Engineer: The target is an OB domain-containing protein from Bowdeniella: MATSTQHGLPIAEVHPRMRARVAGRVSAVTYRPESRNPQLRARLTDSSGSLDLVFHGRREIAGITPGRHLIATGTVYEENGDIVIFDPEYRLLPSGSLDL

The starting binder is a nanobody, numbered sequentially along its chain: QVQLQESGGGLVQPGGSLRLSCIASGRTSSLTMVGWFRQVPGKERTFVSGISWRGGSEYYVNSVKGRFTISRDRAKNTVYLQMNSLKPEDTAVYYCAARDPANRKSYWGQGTQVTVSS

Where do they meet?

Analyst: Mainly along the target's stretch from L9 to R19, and at its G81, D82 and I83. The binder uses both its CDR loops and its framework. All structures and binding outcomes here are computed, not measured.

Engineer: The first trial is Y59K. The binder's Y59, in CDR2, rests against the target's P10. Does predicted binding rise?

Analyst: No, it falls sharply, and the model cannot place the binder reliably. A flat aromatic ring suits a proline surface, and flexible, charged lysine is probably a poor substitute. The starting sequence remains the working design.

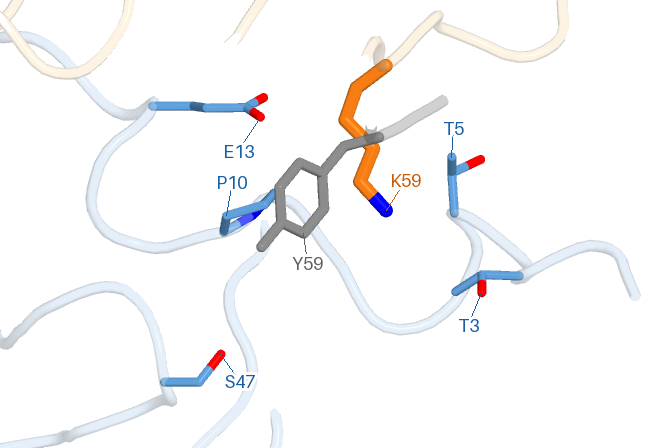
Y59K near the target's P10 and E13, with the old side chain gray, the new one orange and target residues blue. Each close-up shows one of several predicted models, with close polar atoms joined by dashes; some don't hold up in repeat predictions, and the text doesn't count them.

Engineer: What would you expect from G50Y/S106N? The binder's G50, in CDR2, only grazes the target's E13, while S106, in CDR3, lies against the target's H15 and hydrogen-bonds to it.

Analyst: Expect much weaker binding, with no dependable docking. Tyrosine may not fit where glycine sat, or asparagine may spoil the H15 contact. The two changes cannot be separated.

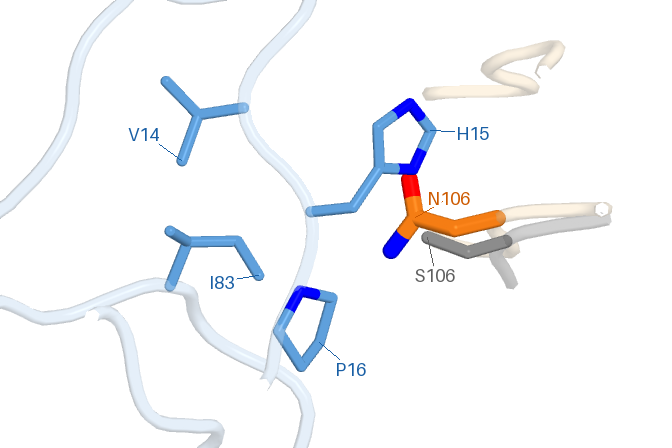
S106N, overlaid on the earlier pose, with the target's V14, H15, P16 and I83.

Engineer: What happens if we go with A97F? This CDR3 alanine touches the target's H15.

Analyst: Predicted binding gets far weaker, and the pose becomes uncertain. The binder's F37, S106 and W108 already surround that histidine, so there is probably no room for another ring.

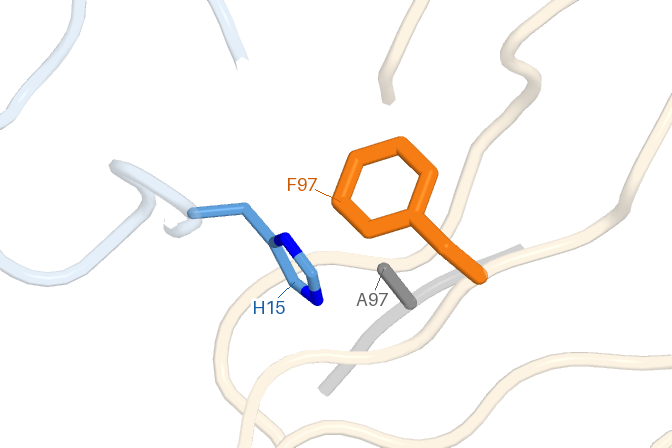
A97F beside the target's H15.

Engineer: The binder's R99, in CDR3, hydrogen-bonds to the backbone of the target's G81 and leans on I83. Describe the change in predicted affinity with R99Y.

Analyst: It falls steeply, and no reliable arrangement emerges. Arginine carries several hydrogen-bond donors on a long, flexible chain, which a rigid tyrosine probably cannot imitate.

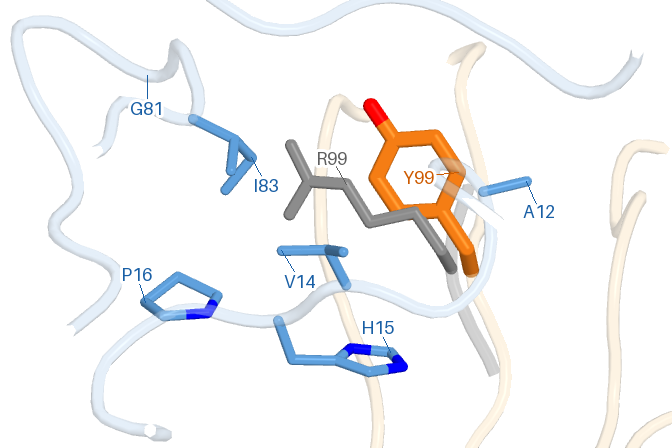
R99Y, overlaid on the earlier pose, near the target's H15, G81 and I83.

Engineer: Does V34M improve predicted binding? This CDR1 valine has only a glancing contact with the target's E13.

Analyst: No, it makes it worse and leaves the placement in doubt. So faint a contact doesn't explain the loss. This position usually faces the nanobody's core, so the effect may be indirect.

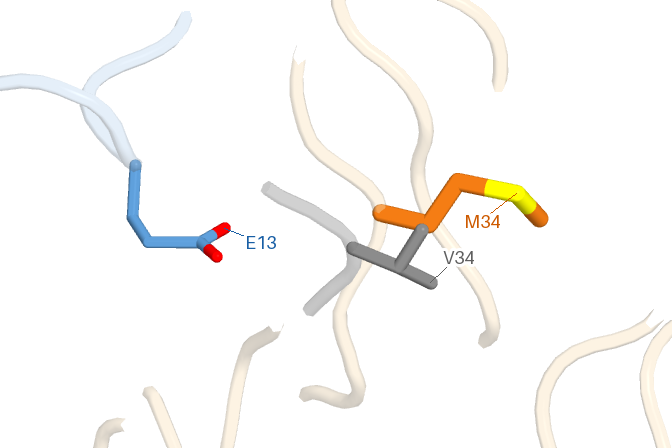
V34M with the target's E13.

Engineer: Should R99K be considered a predicted gain? It replaces the binder's arginine that reaches the target's G81 and I83.

Analyst: No, it loses heavily, with no trustworthy pose. Lysine keeps the positive charge, so charge alone seems insufficient. Arginine's broad guanidinium tip can donate hydrogen bonds in a pattern that lysine cannot match.

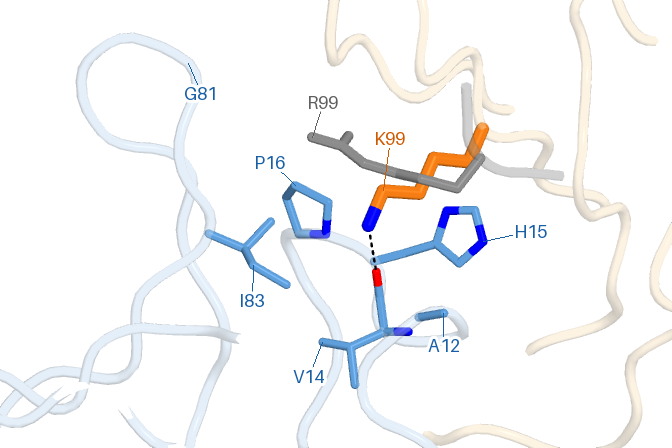
R99K near the target's V14, G81 and I83.

Engineer: Take the same arginine, with its G81 bond and I83 contact. Determine whether predicted binding rises after R99M.

Analyst: No, it drops a long way, and the docking is unresolved. Methionine could offer I83 a nonpolar surface, but its side chain donates no hydrogen bonds. Packing alone appears inadequate too.

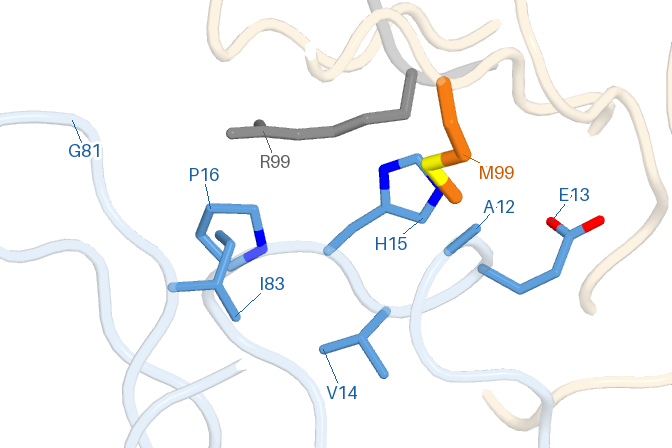
R99M, overlaid on the earlier pose, near the target's H15, G81 and I83.

Engineer: The binder's M33, in CDR1, sits against the target's P10, A12 and E13. What would you expect from M33Y?

Analyst: Expect roughly unchanged binding, though in a shifted pose. Y33 meets the target's E13, H15 and M18. The binder's T32 gains contact with A12 and a bond to its backbone, and F37 reaches R17. Meanwhile its F47 leaves L9 and E13, and Y59 leaves P10. Gains and losses apparently cancel, and the change is not carried forward.

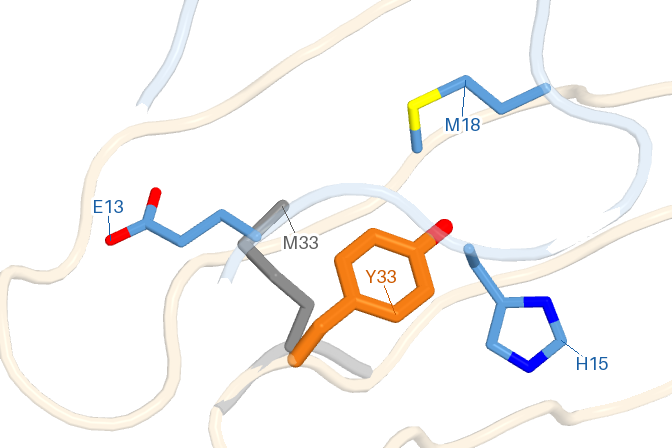
M33Y, with the old binder overlaid on the new pose, beside the target's E13, H15 and M18.

Engineer: What happens with A98P? This CDR3 alanine just brushes the target's H15.

Analyst: Predicted binding gets much weaker, and the binder has no clear placement. Proline removes a backbone hydrogen-bond donor and restricts the chain, which may distort the base of CDR3 between A97 and R99.

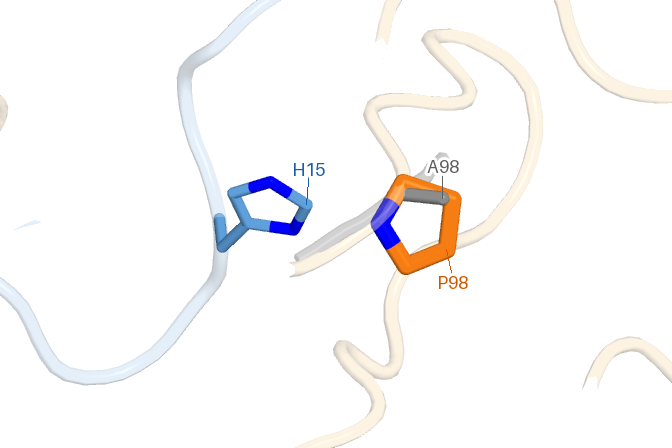
A98P, overlaid on the earlier pose, by the target's H15.

Engineer: Describe the change in predicted affinity from M33R, replacing the binder's methionine against the target's P10, A12 and E13.

Analyst: It falls, and the pose is doubtful. Arginine might have paired with E13, but no such pairing is established. Since methionine and tyrosine are both tolerated, this spot may prefer an uncharged packing surface.

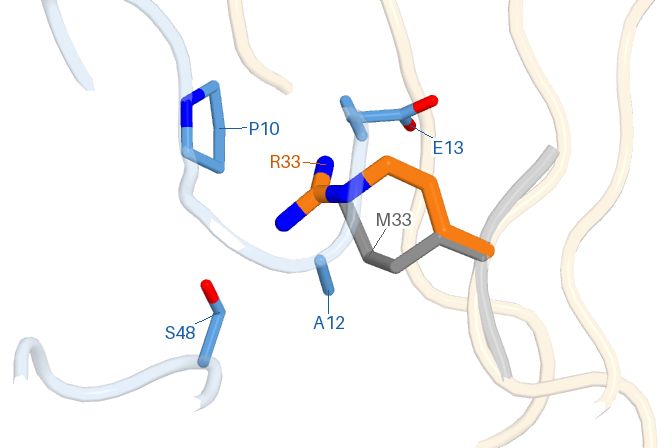
M33R, overlaid on the earlier pose, near the target's P10, A12 and E13.

Engineer: Does A97L, at the binder's alanine touching the target's H15, improve predicted binding?

Analyst: No, it makes it far worse, with no convincing complex. Leucine fares like phenylalanine, which suggests that the trouble is bulk, aromatic or not.

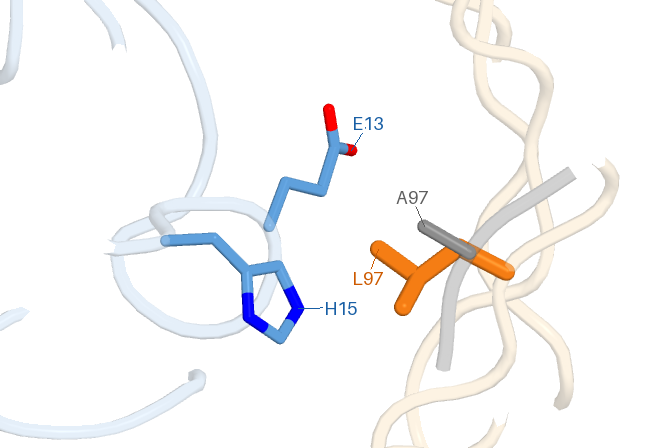
A97L near the target's E13 and H15.

Engineer: Should R99Y/R104A count as a predicted gain? The binder's R99 contacts the target's G81 and I83. R104, also in CDR3, touches G81 and forms a salt bridge with D82.

Analyst: No, it loses a great deal, and the model finds no secure position. Alanine cannot make the salt bridge, but R99Y alone is already very damaging, so this says little about R104.

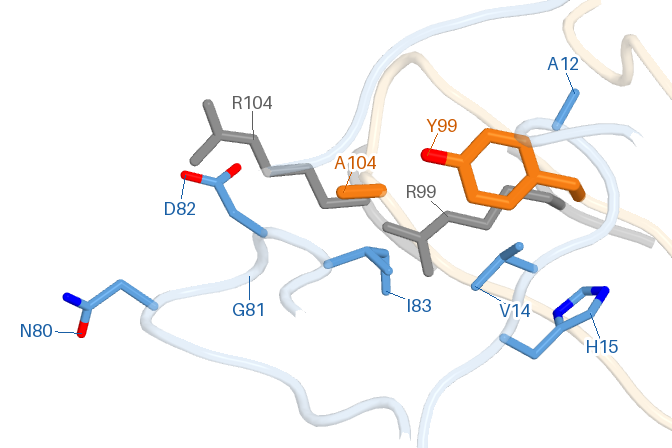
R99Y/R104A, overlaid on the earlier pose, near the target's G81, D82 and I83.

Engineer: Determine whether predicted binding rises after R99H, again replacing the binder's link to the target's G81 backbone and I83.

Analyst: No, it falls sharply, without a dependable pose. Histidine can donate a hydrogen bond, but it is shorter and mostly neutral. Alongside tyrosine, lysine and methionine, it suggests that arginine's reach, charge and donor geometry are needed together.

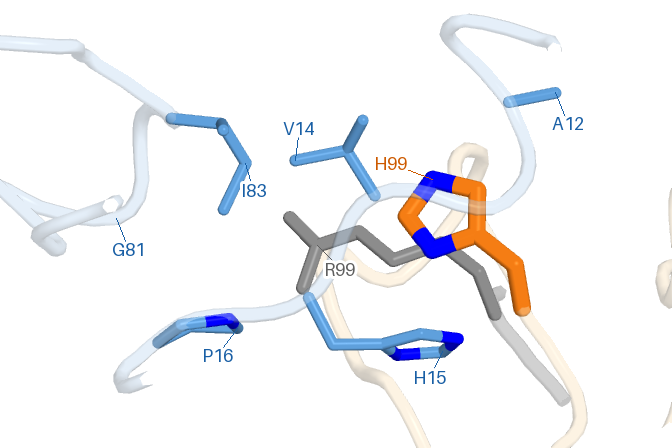
R99H, overlaid on the earlier pose, near the target's H15, G81 and I83.

Engineer: What would you expect from S106T? The binder's serine touches the target's H15 and hydrogen-bonds to it.

Analyst: Expect stronger binding, probably. T106 nestles against the target's H15 and P16, and its hydrogen bond goes to E78 instead. Threonine keeps the hydroxyl and adds a methyl group, plausibly serving both the carboxylate and the neighbouring rings.

The pose shifts as it does with M33Y: the binder's T32 engages A12 and F37 reaches R17, while F47 gives up L9 and E13, and Y59 gives up P10. Those lost contacts therefore seem dispensable in this arrangement. S106T becomes the working design.

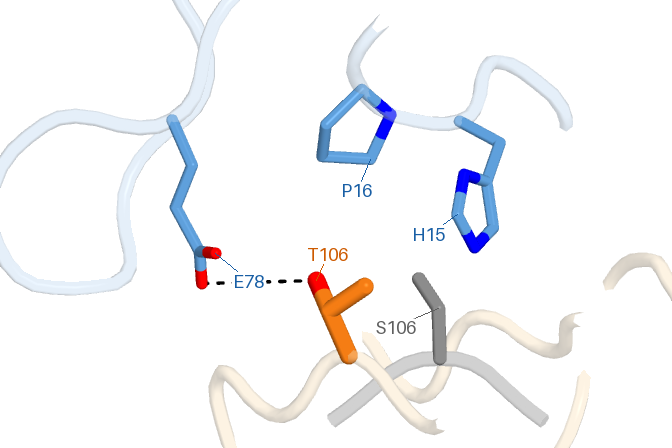
S106T with the target's H15, P16 and E78.

Engineer: What happens if we add M33F/S52G? The binder's M33 now touches the target's E13 and M18, and S52, in CDR2, hydrogen-bonds to E13.

Analyst: Predicted binding improves. F33 keeps E13 and M18 and adds H15, while G52 hardly reaches E13. The binder's F37 gains contact with M18, and Y59 with E13. R99 picks up I83, but loses its G81 backbone bond and a salt bridge it had with the target's E78.

The ring may cover the histidine and methionine better, and glycine may make room, but neither change is tested alone. Both join S106T in the working design.

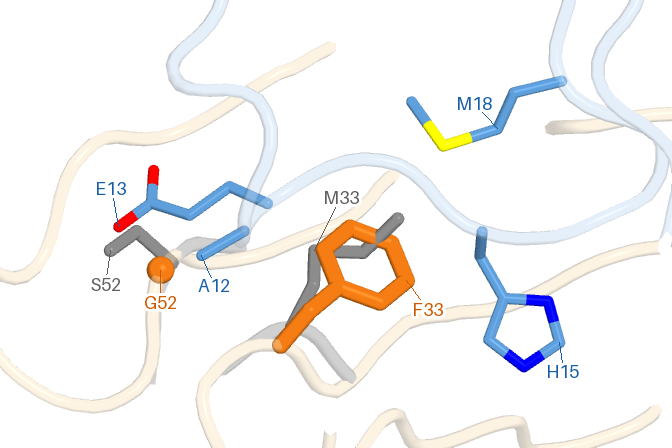
M33F/S52G with the target's A12, E13, H15 and M18.

Engineer: Describe the change in predicted affinity from F33Y/R99E. The binder's F33 covers the target's E13, H15 and M18. R99 now hydrogen-bonds to the backbone of I11, A12 and V14, and lies against A12, H15 and I83.

Analyst: It falls steeply, and the docking becomes unreliable. Glutamate would put negative charge where arginine probably donates to backbone oxygens. That is the likelier cause, since tyrosine at 33 is tolerated in the starting design, but this trial doesn't isolate it.

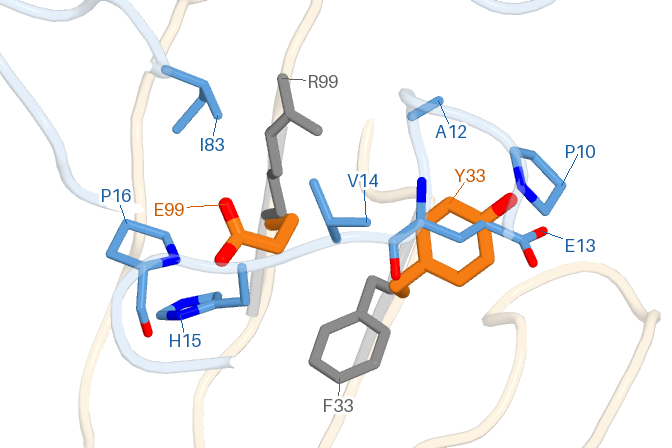
F33Y/R99E, overlaid on the earlier pose, near the target's A12, E13, V14 and H15.

Engineer: Does R104Q improve predicted binding? The binder's arginine hydrogen-bonds to the target's N80 backbone, touches G81 and forms a salt bridge with D82.

Analyst: No, it makes it much worse, leaving no settled pose. Glutamine can still form hydrogen bonds, but is shorter and uncharged. With R99 intact this time, the result suggests that R104's pairing with D82 matters in its own right.

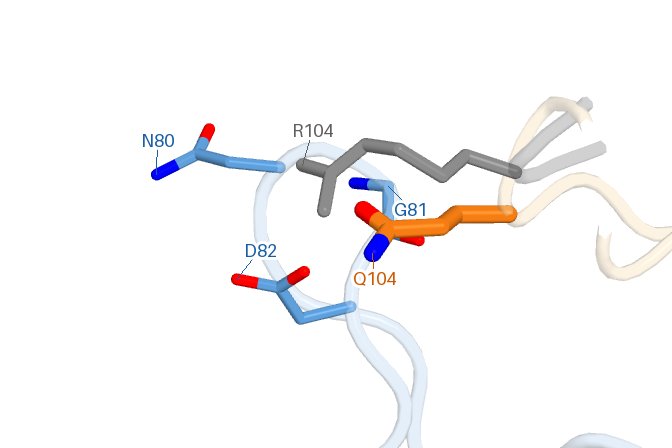
R104Q, overlaid on the earlier pose, beside the target's N80, G81 and D82.

Engineer: Should G55S be considered a predicted gain? This CDR2 glycine has no consistent contact with the target.

Analyst: Yes, it gains binding in the model. S55 hydrogen-bonds to the target's E13, the residue that lost a partner with S52G. A small hydroxyl probably supplies that bond with little crowding. G55S joins the working design.

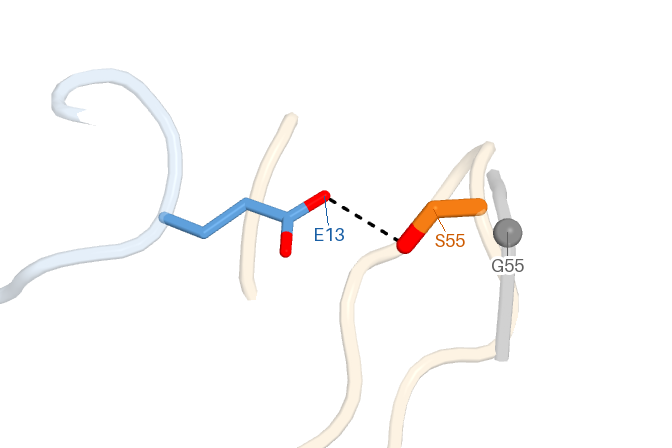
G55S with the target's E13.

Engineer: Which design comes out best overall?

Analyst: M33F/S52G/G55S/S106T. It is predicted to bind far better than the start, although its modelled interface is only moderately certain.

Its sequence is: QVQLQESGGGLVQPGGSLRLSCIASGRTSSLTFVGWFRQVPGKERTFVSGIGWRSGSEYYVNSVKGRFTISRDRAKNTVYLQMNSLKPEDTAVYYCAARDPANRKTYWGQGTQVTVSS

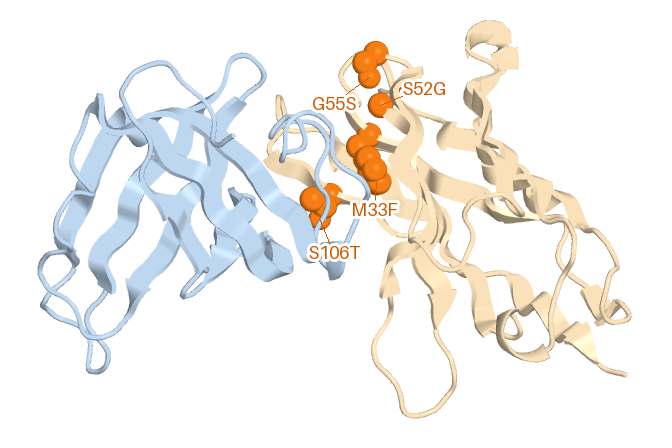
The final complex, with the target pale blue, the binder pale orange and side chains that differ from the start as orange spheres.

Engineer: So what does this target want from a binder?

Analyst: The predictions favor a close fit around the target's H15. The binder's F33, F37 and W108 provide aromatic surfaces there, which also extend to R17 and M18. A97 stays small, and the backbones of A98 and Y107 hydrogen-bond to the histidine.

They favor two arginines in CDR3: R99 for the target's backbone at I11, A12 and V14, and R104 for N80 and D82. They also favor hydroxyls facing the target's glutamates, with T106 at E78, and S55 and Y59 at E13. The binder's T32 bond to A12 and its E44 salt bridge to R17 complete the modelled site, though neither position is varied.

The predictions argue against replacing either arginine, even with lysine at 99, and against bulk at 97, proline at 98, arginine at 33, methionine at 34 and lysine at 59. G50Y/S106N is disfavored as a pair. What they reward is modest adjustment around those two arginines, with uncharged packing near H15 and small hydrogen-bond donors beside the acidic residues.